# Tuning a minibinder against ClpS, one mutant at a time

The target is ClpS, the ATP-dependent Clp protease adapter protein, from Alphaproteobacteria: MVNLDEYFPMYFNEKITMSEDENIDVSLATKATPKTKKPKMYKVILLNDDYTPMEFVVHILERYFGTTGSQAYELMMLVHQKGLAVVGVFSHDIAETKVMQVTELAQKHQHPLQCTMEKE

The starting design is a 76-residue minibinder: SLEELFNILLSEAKKVIDEKRAERLAKTMMKYYPRFKRAMEKKYGKGALSEDEIIQKYVDLVRDFLRMMAKILANQ

Here is the predicted structure of the unmutated complex.
């Protein structure tokens, strides 16, 4: 069962860090356009569990999220160590497709790996 | 007020988990509020946001978290 007490600090840290970075970049680049002109983007989030093999997670990251072997391994370790991590950012329909692909492949291999998405 | 914030956080958490776990989670969320307030002051400048505005932004973050977790729980 997912323990929300363990995940809230991780979620909080991700939100605060990304909010600061996003604010700095946007203010320098887009004086002539409102903040809301870009398409809505969605984070795809992978949750750690104690049962899904680490090699399967690496495979998922390589196949669906455009990372290479060492990068995929580092991102898998981040998910493992932090409990959850953003593994990609996509437009709405692409993010939904990625979540579906990961979920279906995990279920096919009988792994409890959880994947979800959240507006950026 | 901070007491109002705790009660709001507890009420939101109880929508997703049982009261005992919701109380523990709400206490954890209260521990992170000072960090959130400092981050908002750094982002917008001291005095740019009222305390009520900062609290509302924190409640929004908490609601987004709980929505994400509820969605994950429903998919199991």
């Amino acid at each position: 069962m997912v323990n929300l007490d363990e995940y809230f600090p991780m979620y909080f840290n991700e939100k605060i860090t990304m909010s600061e970075d996003e604010n700095i970049d946007v203010s320098l680049a887009t004086k002539a356009t409102p903040k809301t002109k870009k398409p809505k983007m969605y984070k795809v989030i992978l949750l750690n569990d104690d049962y899904t093999p680490m090699e399967f997670v690496v495979h998922i990251l390589e196949r669906y999220f455009g990372t290479t072997g060492s990068q995929a391994y580092e991102l898998m370790m981040l998910v493992h160590q932090k409990g959850l991590a953003v593994v990609g950012v996509f437009s709405h329909d692409i993010a939904e497709t990625k979540v579906m692909q990961v979920t279906e492949l995990a279920q096919k291999h009988q792994h409890p790996l959880q994947c979800t998405m959240e507006k950026e | 007020s901070l007491e109002e914030l705790f009660n709001i956080l507890l009420s939101e958490a109880k929508k997703v988990i049982d009261e005992k776990r919701a109380e523990r989670l709400a206490k954890t969320m209260m521990k992170y509020y000072p960090r959130f307030k400092r981050a908002m002051e750094k982002k917008y400048g001291k005095g740019a946001l009222s305390e009520d505005e900062i609290i509302q932004k924190y409640v929004d973050l908490v609601r987004d978290f709980l929505r994400m977790m509820a969605k994950i729980l429903a998919n199991q």

The site is a mostly helical stretch near the start of the target chain, where Leu4, Tyr7, Phe8, Tyr11, Phe12 and Ile16 offer a largely hydrophobic surface. The binder holds it with helices 2 and 3, and binder Arg24 adds a salt bridge to target Asp5. All structures and binding effects here are computed, not measured, and may be mistaken.

Every mutation is in the binder. Each mutant is built from and compared with the template, the best design so far.

## 1. What does Ile17→Val/Met69→Phe do?

Prediction: Affinity falls, and the starting design remains the template.

Ile17, in a binder loop, rests against target Leu4, while Met69 on helix 3 meets target Val2, Leu4 and Tyr7. The mutant cannot be placed reliably on ClpS. Valine may be too short, or a rigid ring may fit less well than flexible methionine.

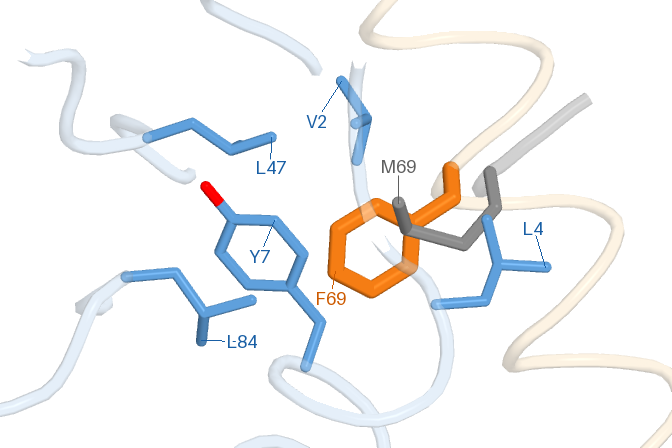
Met69→Phe overlaid on the template's pose, with the old side chain gray, the new one orange, and target residues including Val2, Leu4 and Tyr7 blue. Dashes in these pictures mark polar contacts in a single prediction; the text goes by what most predictions agree on, which may be fewer bonds.

## 2. How does Thr28→Asn fare?

Prediction: Affinity stays about level, so the template keeps threonine.

Thr28, on helix 2, only grazes target Asp5 and Phe8. Asparagine forms a hydrogen bond to that aspartate, and elsewhere binder Lys43 gains a salt bridge to target Glu22. These polar contacts may do little more than replace interactions with water.

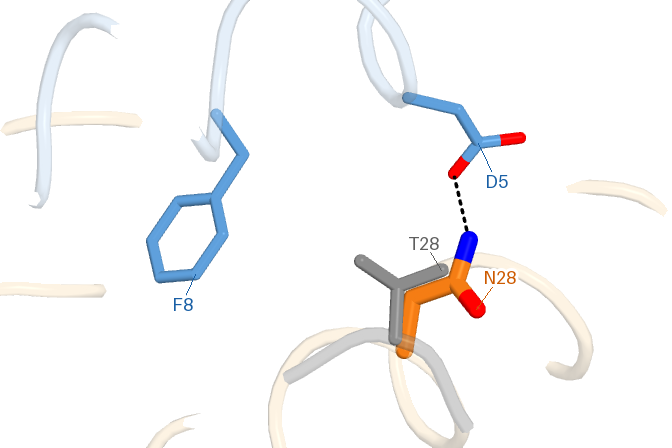
Thr28→Asn beside target Asp5 and Phe8.

## 3. What comes of Phe6→Tyr/Ile72→Phe?

Prediction: The pair lowers affinity and is not kept.

Phe6, on helix 1, has no lasting contact with the target, and Ile72, near the end of helix 3, just brushes target Val2. No dependable binding mode emerges. Crowding at position 72 is plausible, although the new hydroxyl at position 6 could disturb the binder itself.

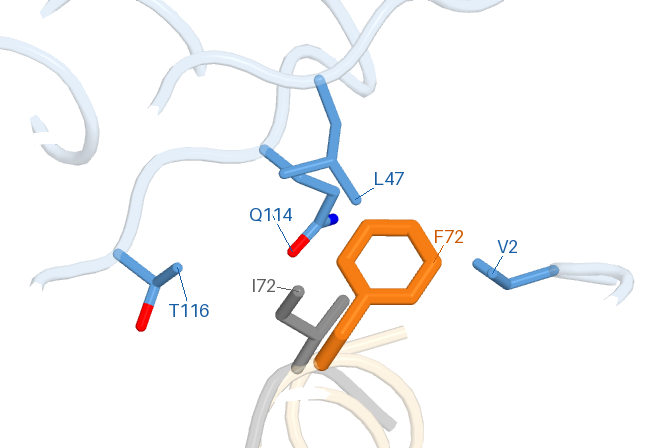
Ile72→Phe overlaid on the template's pose, near target Val2, Leu47, Gln114 and Thr116.

## 4. What happens with Ile17→Leu/Leu61→Asp?

Prediction: Affinity falls steeply, leaving the template as it was.

Leu61, on helix 3, sits among target Phe8, Tyr11 and Phe12. Burying a charge between those rings would be costly, which may explain why the mutant finds no convincing placement. The milder change at position 17, next to target Leu4, could also contribute.

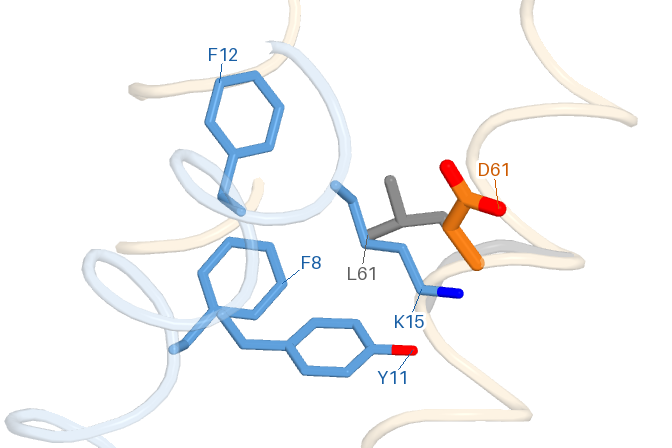
Leu61→Asp overlaid on the template's pose, among target Phe8, Tyr11, Phe12 and Lys15.

## 5. What does Ile72→Val do?

Prediction: Affinity rises, and this mutant becomes the template.

Where isoleucine hardly met target Val2, valine nestles against target Val2, Leu47, Gln114 and Thr116. Its binder neighbors change partners: Met69 and Leu73 both leave target Val2, gaining target Leu47 and Leu4, respectively. Removing one carbon seems to let the end of helix 3 settle against more of ClpS.

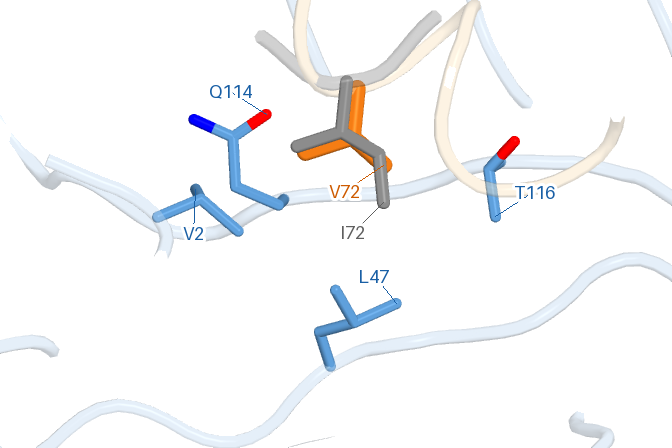
Ile72→Val with target Val2, Leu47, Gln114 and Thr116.

## 6. How does Arg21→Glu/Val72→Phe fare?

Prediction: There is a large fall in affinity, so Arg21 and Val72 stay.

Arg21, on helix 2, only skims target Met1 and Val2, whereas Val72 fits closely beside target Leu47 and Thr116. The mutant's position on ClpS is uncertain. Phenylalanine is probably too bulky here, but its effect cannot be separated from the charge reversal.

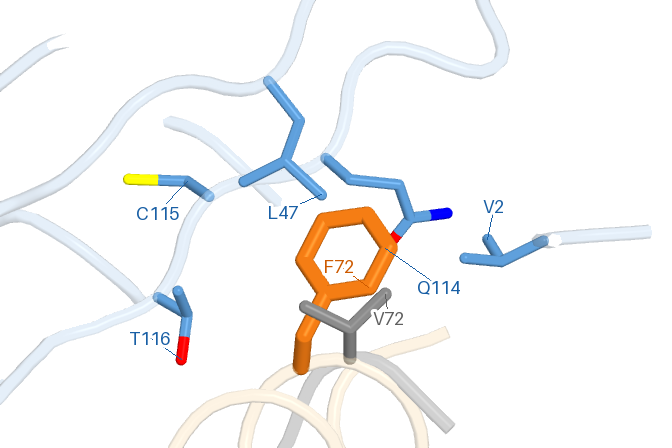
Val72→Phe overlaid on the template's pose, near target Val2, Leu47, Gln114 and Thr116.

## 7. What comes of Phe65→Tyr?

Prediction: Affinity falls sharply, and the template retains phenylalanine.

Phe65, on helix 3, lies at the heart of the interface, against target Leu4, Tyr7, Phe8 and Tyr11. One added hydroxyl is enough to leave no reliable model of the complex. It likely lacks either room or a hydrogen-bond partner in this greasy cluster.

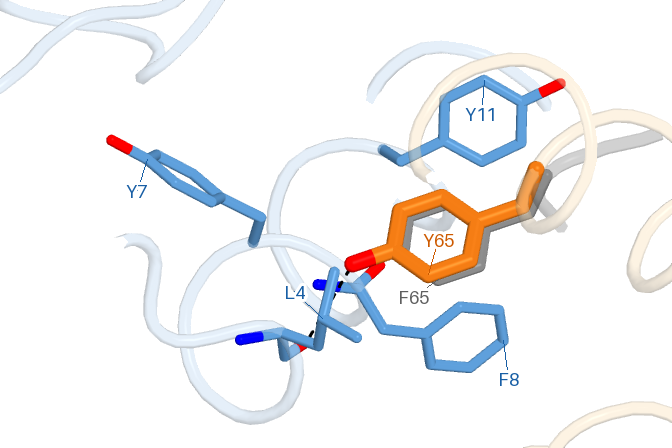
Phe65→Tyr among target Leu4, Tyr7, Phe8 and Tyr11.

## 8. What happens with Tyr32→Asp/Phe36→Trp?

Prediction: Affinity rises sharply, and both mutations join the template.

Both sit on helix 2. Tyr32 touched target Phe8, Pro9 and Phe12, and aspartate keeps the two phenylalanines. Trp36 covers target Phe12 and Ile16, as Phe36 did. Elsewhere, binder Thr28 reaches target Pro9, binder Arg35 hydrogen-bonds to target Asn13, and binder Lys71 forms a salt bridge with target Glu96.

The broader ring may bury more hydrophobic surface while the smaller residue one turn away makes room, but neither mutation is tested alone.

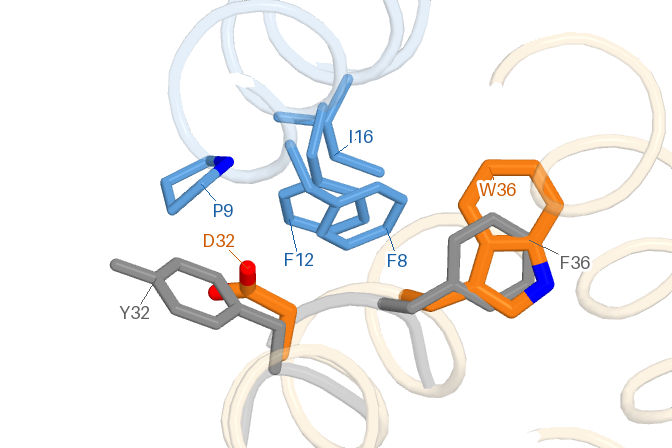
Tyr32→Asp/Phe36→Trp facing target Phe8, Pro9, Phe12 and Ile16.

## 9. Where does Leu25→Ile/Ala39→Ser lead?

Prediction: Affinity falls far below that of the template, which stands.

On helix 2, Leu25 leans on target Leu4 and Asp5, and Ala39 lightly touches target Ile16. The mutant has no trustworthy bound structure. Isoleucine branches closer to the backbone, serine adds polarity, and both favor helices less than the residues they replace, so either could be responsible.

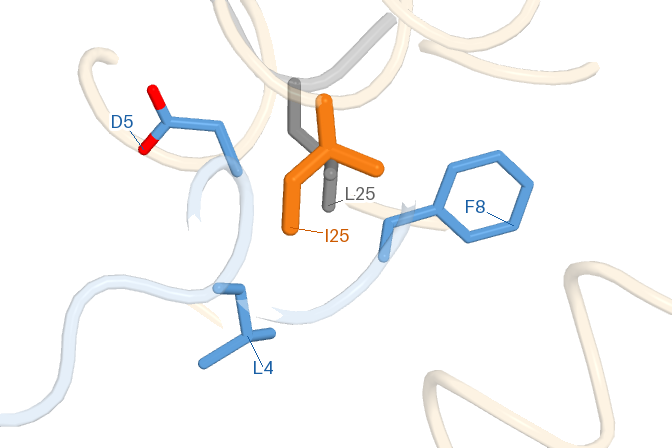
Leu25→Ile overlaid on the template's pose, beside target Leu4, Asp5 and Phe8.

## 10. What does Val62→Met/Asn75→Gln do?

Prediction: Affinity falls a long way, and neither mutation is kept.

Both lengthen side chains on helix 3. Val62 presses against target Phe8, while Asn75 sits at the fringe, near target Thr103, Gln107 and Gln114. Methionine may overfill the core, though without a reliable complex this remains a guess.

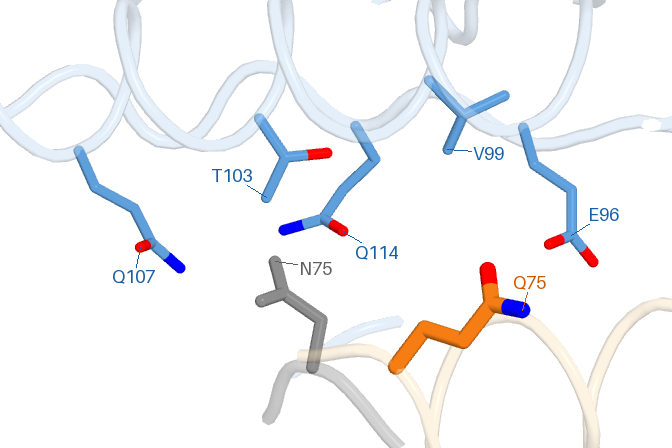
Asn75→Gln overlaid on the template's pose, near target Thr103, Gln107 and Gln114.

## 11. How does Lys43→Thr/Phe65→Tyr fare?

Prediction: A steep fall in affinity leaves the template unchanged.

Lys43, on helix 2, makes only glancing contact with target Ser19, while Phe65 still sits among target Leu4, Tyr7, Phe8 and Tyr11. Again, no clear binding mode appears. Tyrosine alone had the same effect in mutant 7, making it the likelier cause.

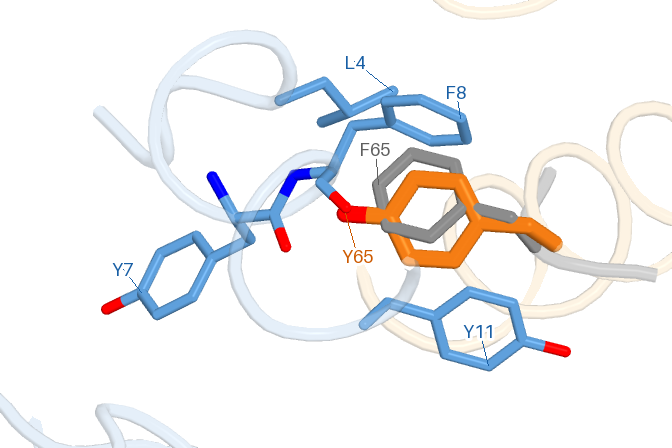
Phe65→Tyr overlaid on the template's pose, among target Leu4, Tyr7, Phe8 and Tyr11.

## 12. What comes of Leu25→Glu/Leu61→Tyr?

Prediction: Affinity falls heavily, so both leucines stay.

Leu25 contacts target Leu4 and Asp5, and Leu61 contacts target Phe8, Tyr11 and Lys15. The mutant cannot be positioned with confidence. Glutamate could be repelled by the target's aspartate, and tyrosine may be too large for the space between the target's rings.

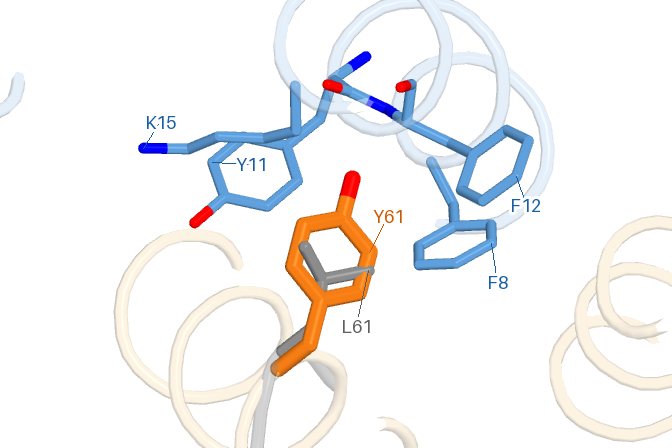
Leu61→Tyr overlaid on the template's pose, among target Phe8, Tyr11, Phe12 and Lys15.

## 13. What happens with Thr28→Leu/Val72→Ile?

Prediction: Affinity falls, and the mutant is set aside.

Leu28 keeps threonine's contact with target Pro9 and adds target Asp5, which binder Leu25 loses. Ile72 retains target Val2, Gln114 and Thr116 and picks up target Leu47. Extra contacts need not mean a better fit: this reverses the favorable change in mutant 5, and leucine may also be a poor neighbor for aspartate.

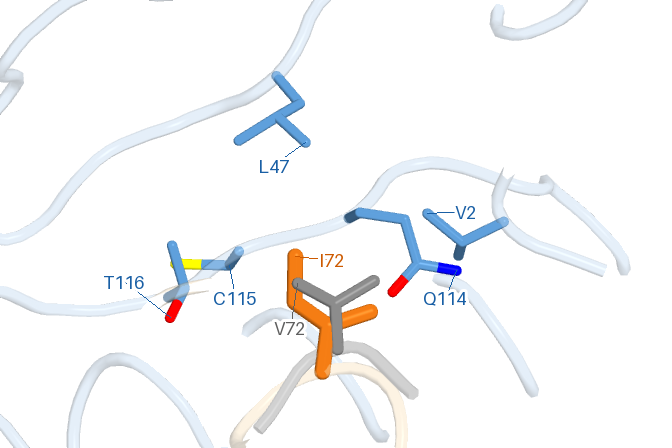
Val72→Ile with target Val2, Leu47, Gln114 and Thr116.

## 14. Where does Leu2→Lys/Lys71→Arg lead?

Prediction: The pair raises affinity and is carried into the template.

Binder position 2, on helix 1, makes no stable target contact before or after. On helix 3, Arg71 keeps lysine's salt bridge to target Glu96 and its contact with target Met117, so the contacts do not explain the gain. Arginine may pair better with the carboxylate, or lysine may suit helix 1 better.

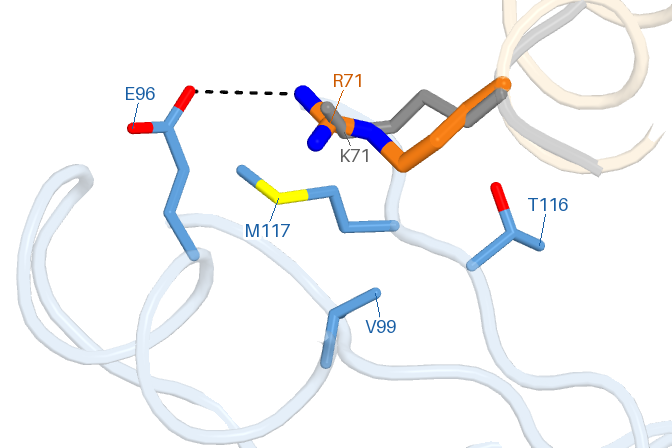
Lys71→Arg near target Glu96, Val99, Thr116 and Met117.

## 15. What does Arg35→Lys do?

Prediction: Affinity is essentially unchanged, and Arg35 stays.

On helix 2, lysine still lies against target Phe12 but loses arginine's hydrogen bond to target Asn13. Meanwhile, binder Lys42 gains a salt bridge to target Glu20. The changes may cancel, or neither may matter much.

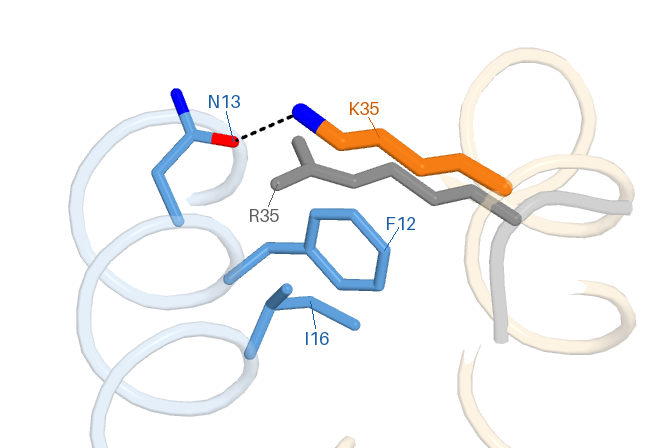
Arg35→Lys beside target Phe12, Asn13 and Ile16.

## 16. How does Met29→Phe/Leu73→Phe fare?

Prediction: Affinity falls by a wide margin, so the template holds.

The new rings keep the old partners: target Phe8 for position 29 on helix 2, and target Leu4 for position 73 on helix 3. However, binder Gln76 loses its packing and backbone hydrogen bond with target Val2, and binder Met68 loses target Glu118. Binder Lys43 gains target Ser19, and binder Asn75 gains target Thr103 and Gln107. The added bulk may shift the helices into a poorer fit.

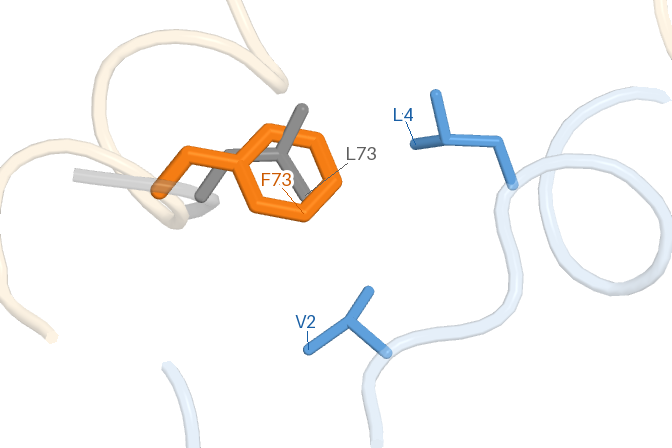
Leu73→Phe next to target Val2 and Leu4.

## 17. What comes of Lys43→Asn/Phe65→Val?

Prediction: The fall in affinity is large, and neither mutation is adopted.

In the template, Lys43 forms a salt bridge with target Glu22, and Phe65 spans target Leu4, Tyr7, Phe8 and Tyr11. The mutant yields no credible complex. Valine probably leaves a cavity in the core, and losing the charge may add to the cost.

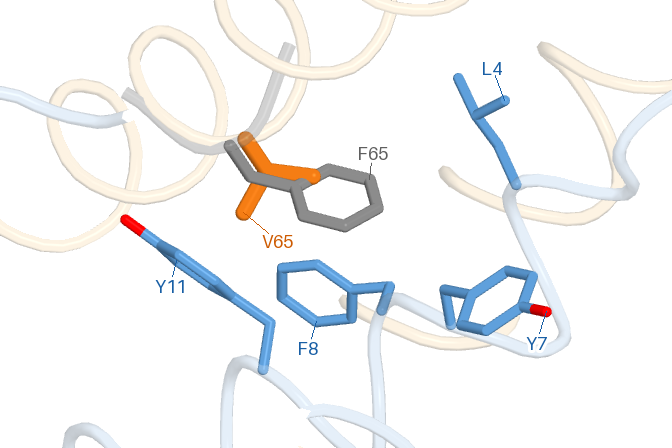
Phe65→Val overlaid on the template's pose, among target Leu4, Tyr7, Phe8 and Tyr11.

## What ClpS wants from a binder

The best design overall is mutant 14: SKEELFNILLSEAKKVIDEKRAERLAKTMMKDYPRWKRAMEKKYGKGALSEDEIIQKYVDLVRDFLRMMARVLANQ

It carries Leu2→Lys/Tyr32→Asp/Phe36→Trp/Lys71→Arg/Ile72→Val, and its predicted affinity is far above that of the starting design.

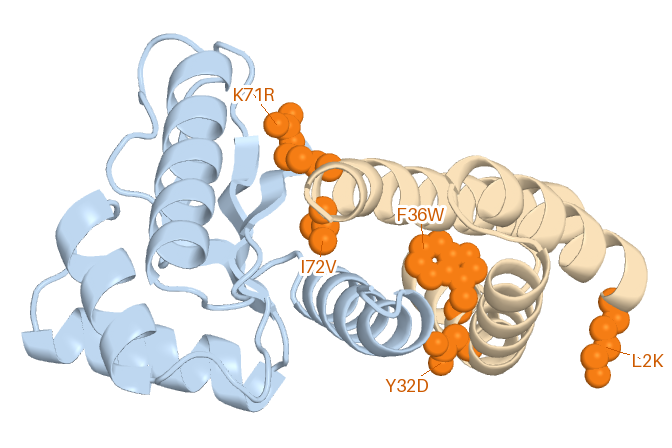
The final complex, with the target pale blue, the binder pale orange and the side chains that differ from the start as orange spheres.

The predictions favor a closely fitted hydrophobic core around target Leu4, Tyr7, Phe8, Tyr11 and Phe12. Binder Phe65 is the clearest requirement, supported by Leu25, Met29, Leu61, Val62 and Met69, although those five are only changed in double mutants.

Around that core, they favor binder Trp36 together with Asp32 over target Phe12, and a small valine at position 72 against target Val2, Gln114 and Thr116. The best design also places a positive side chain at position 71 opposite target Glu96, with Arg71 favored in combination with Lys2.

They argue against a hydroxyl at binder position 65 and, less directly, against shrinking that residue, putting acids at 25 or 61, or adding aromatic bulk at 29, 61, 69, 72 or 73. An extra polar contact at the rim, as with Asn28, brings no clear predicted gain, so fitting each side chain to its space appears to matter more.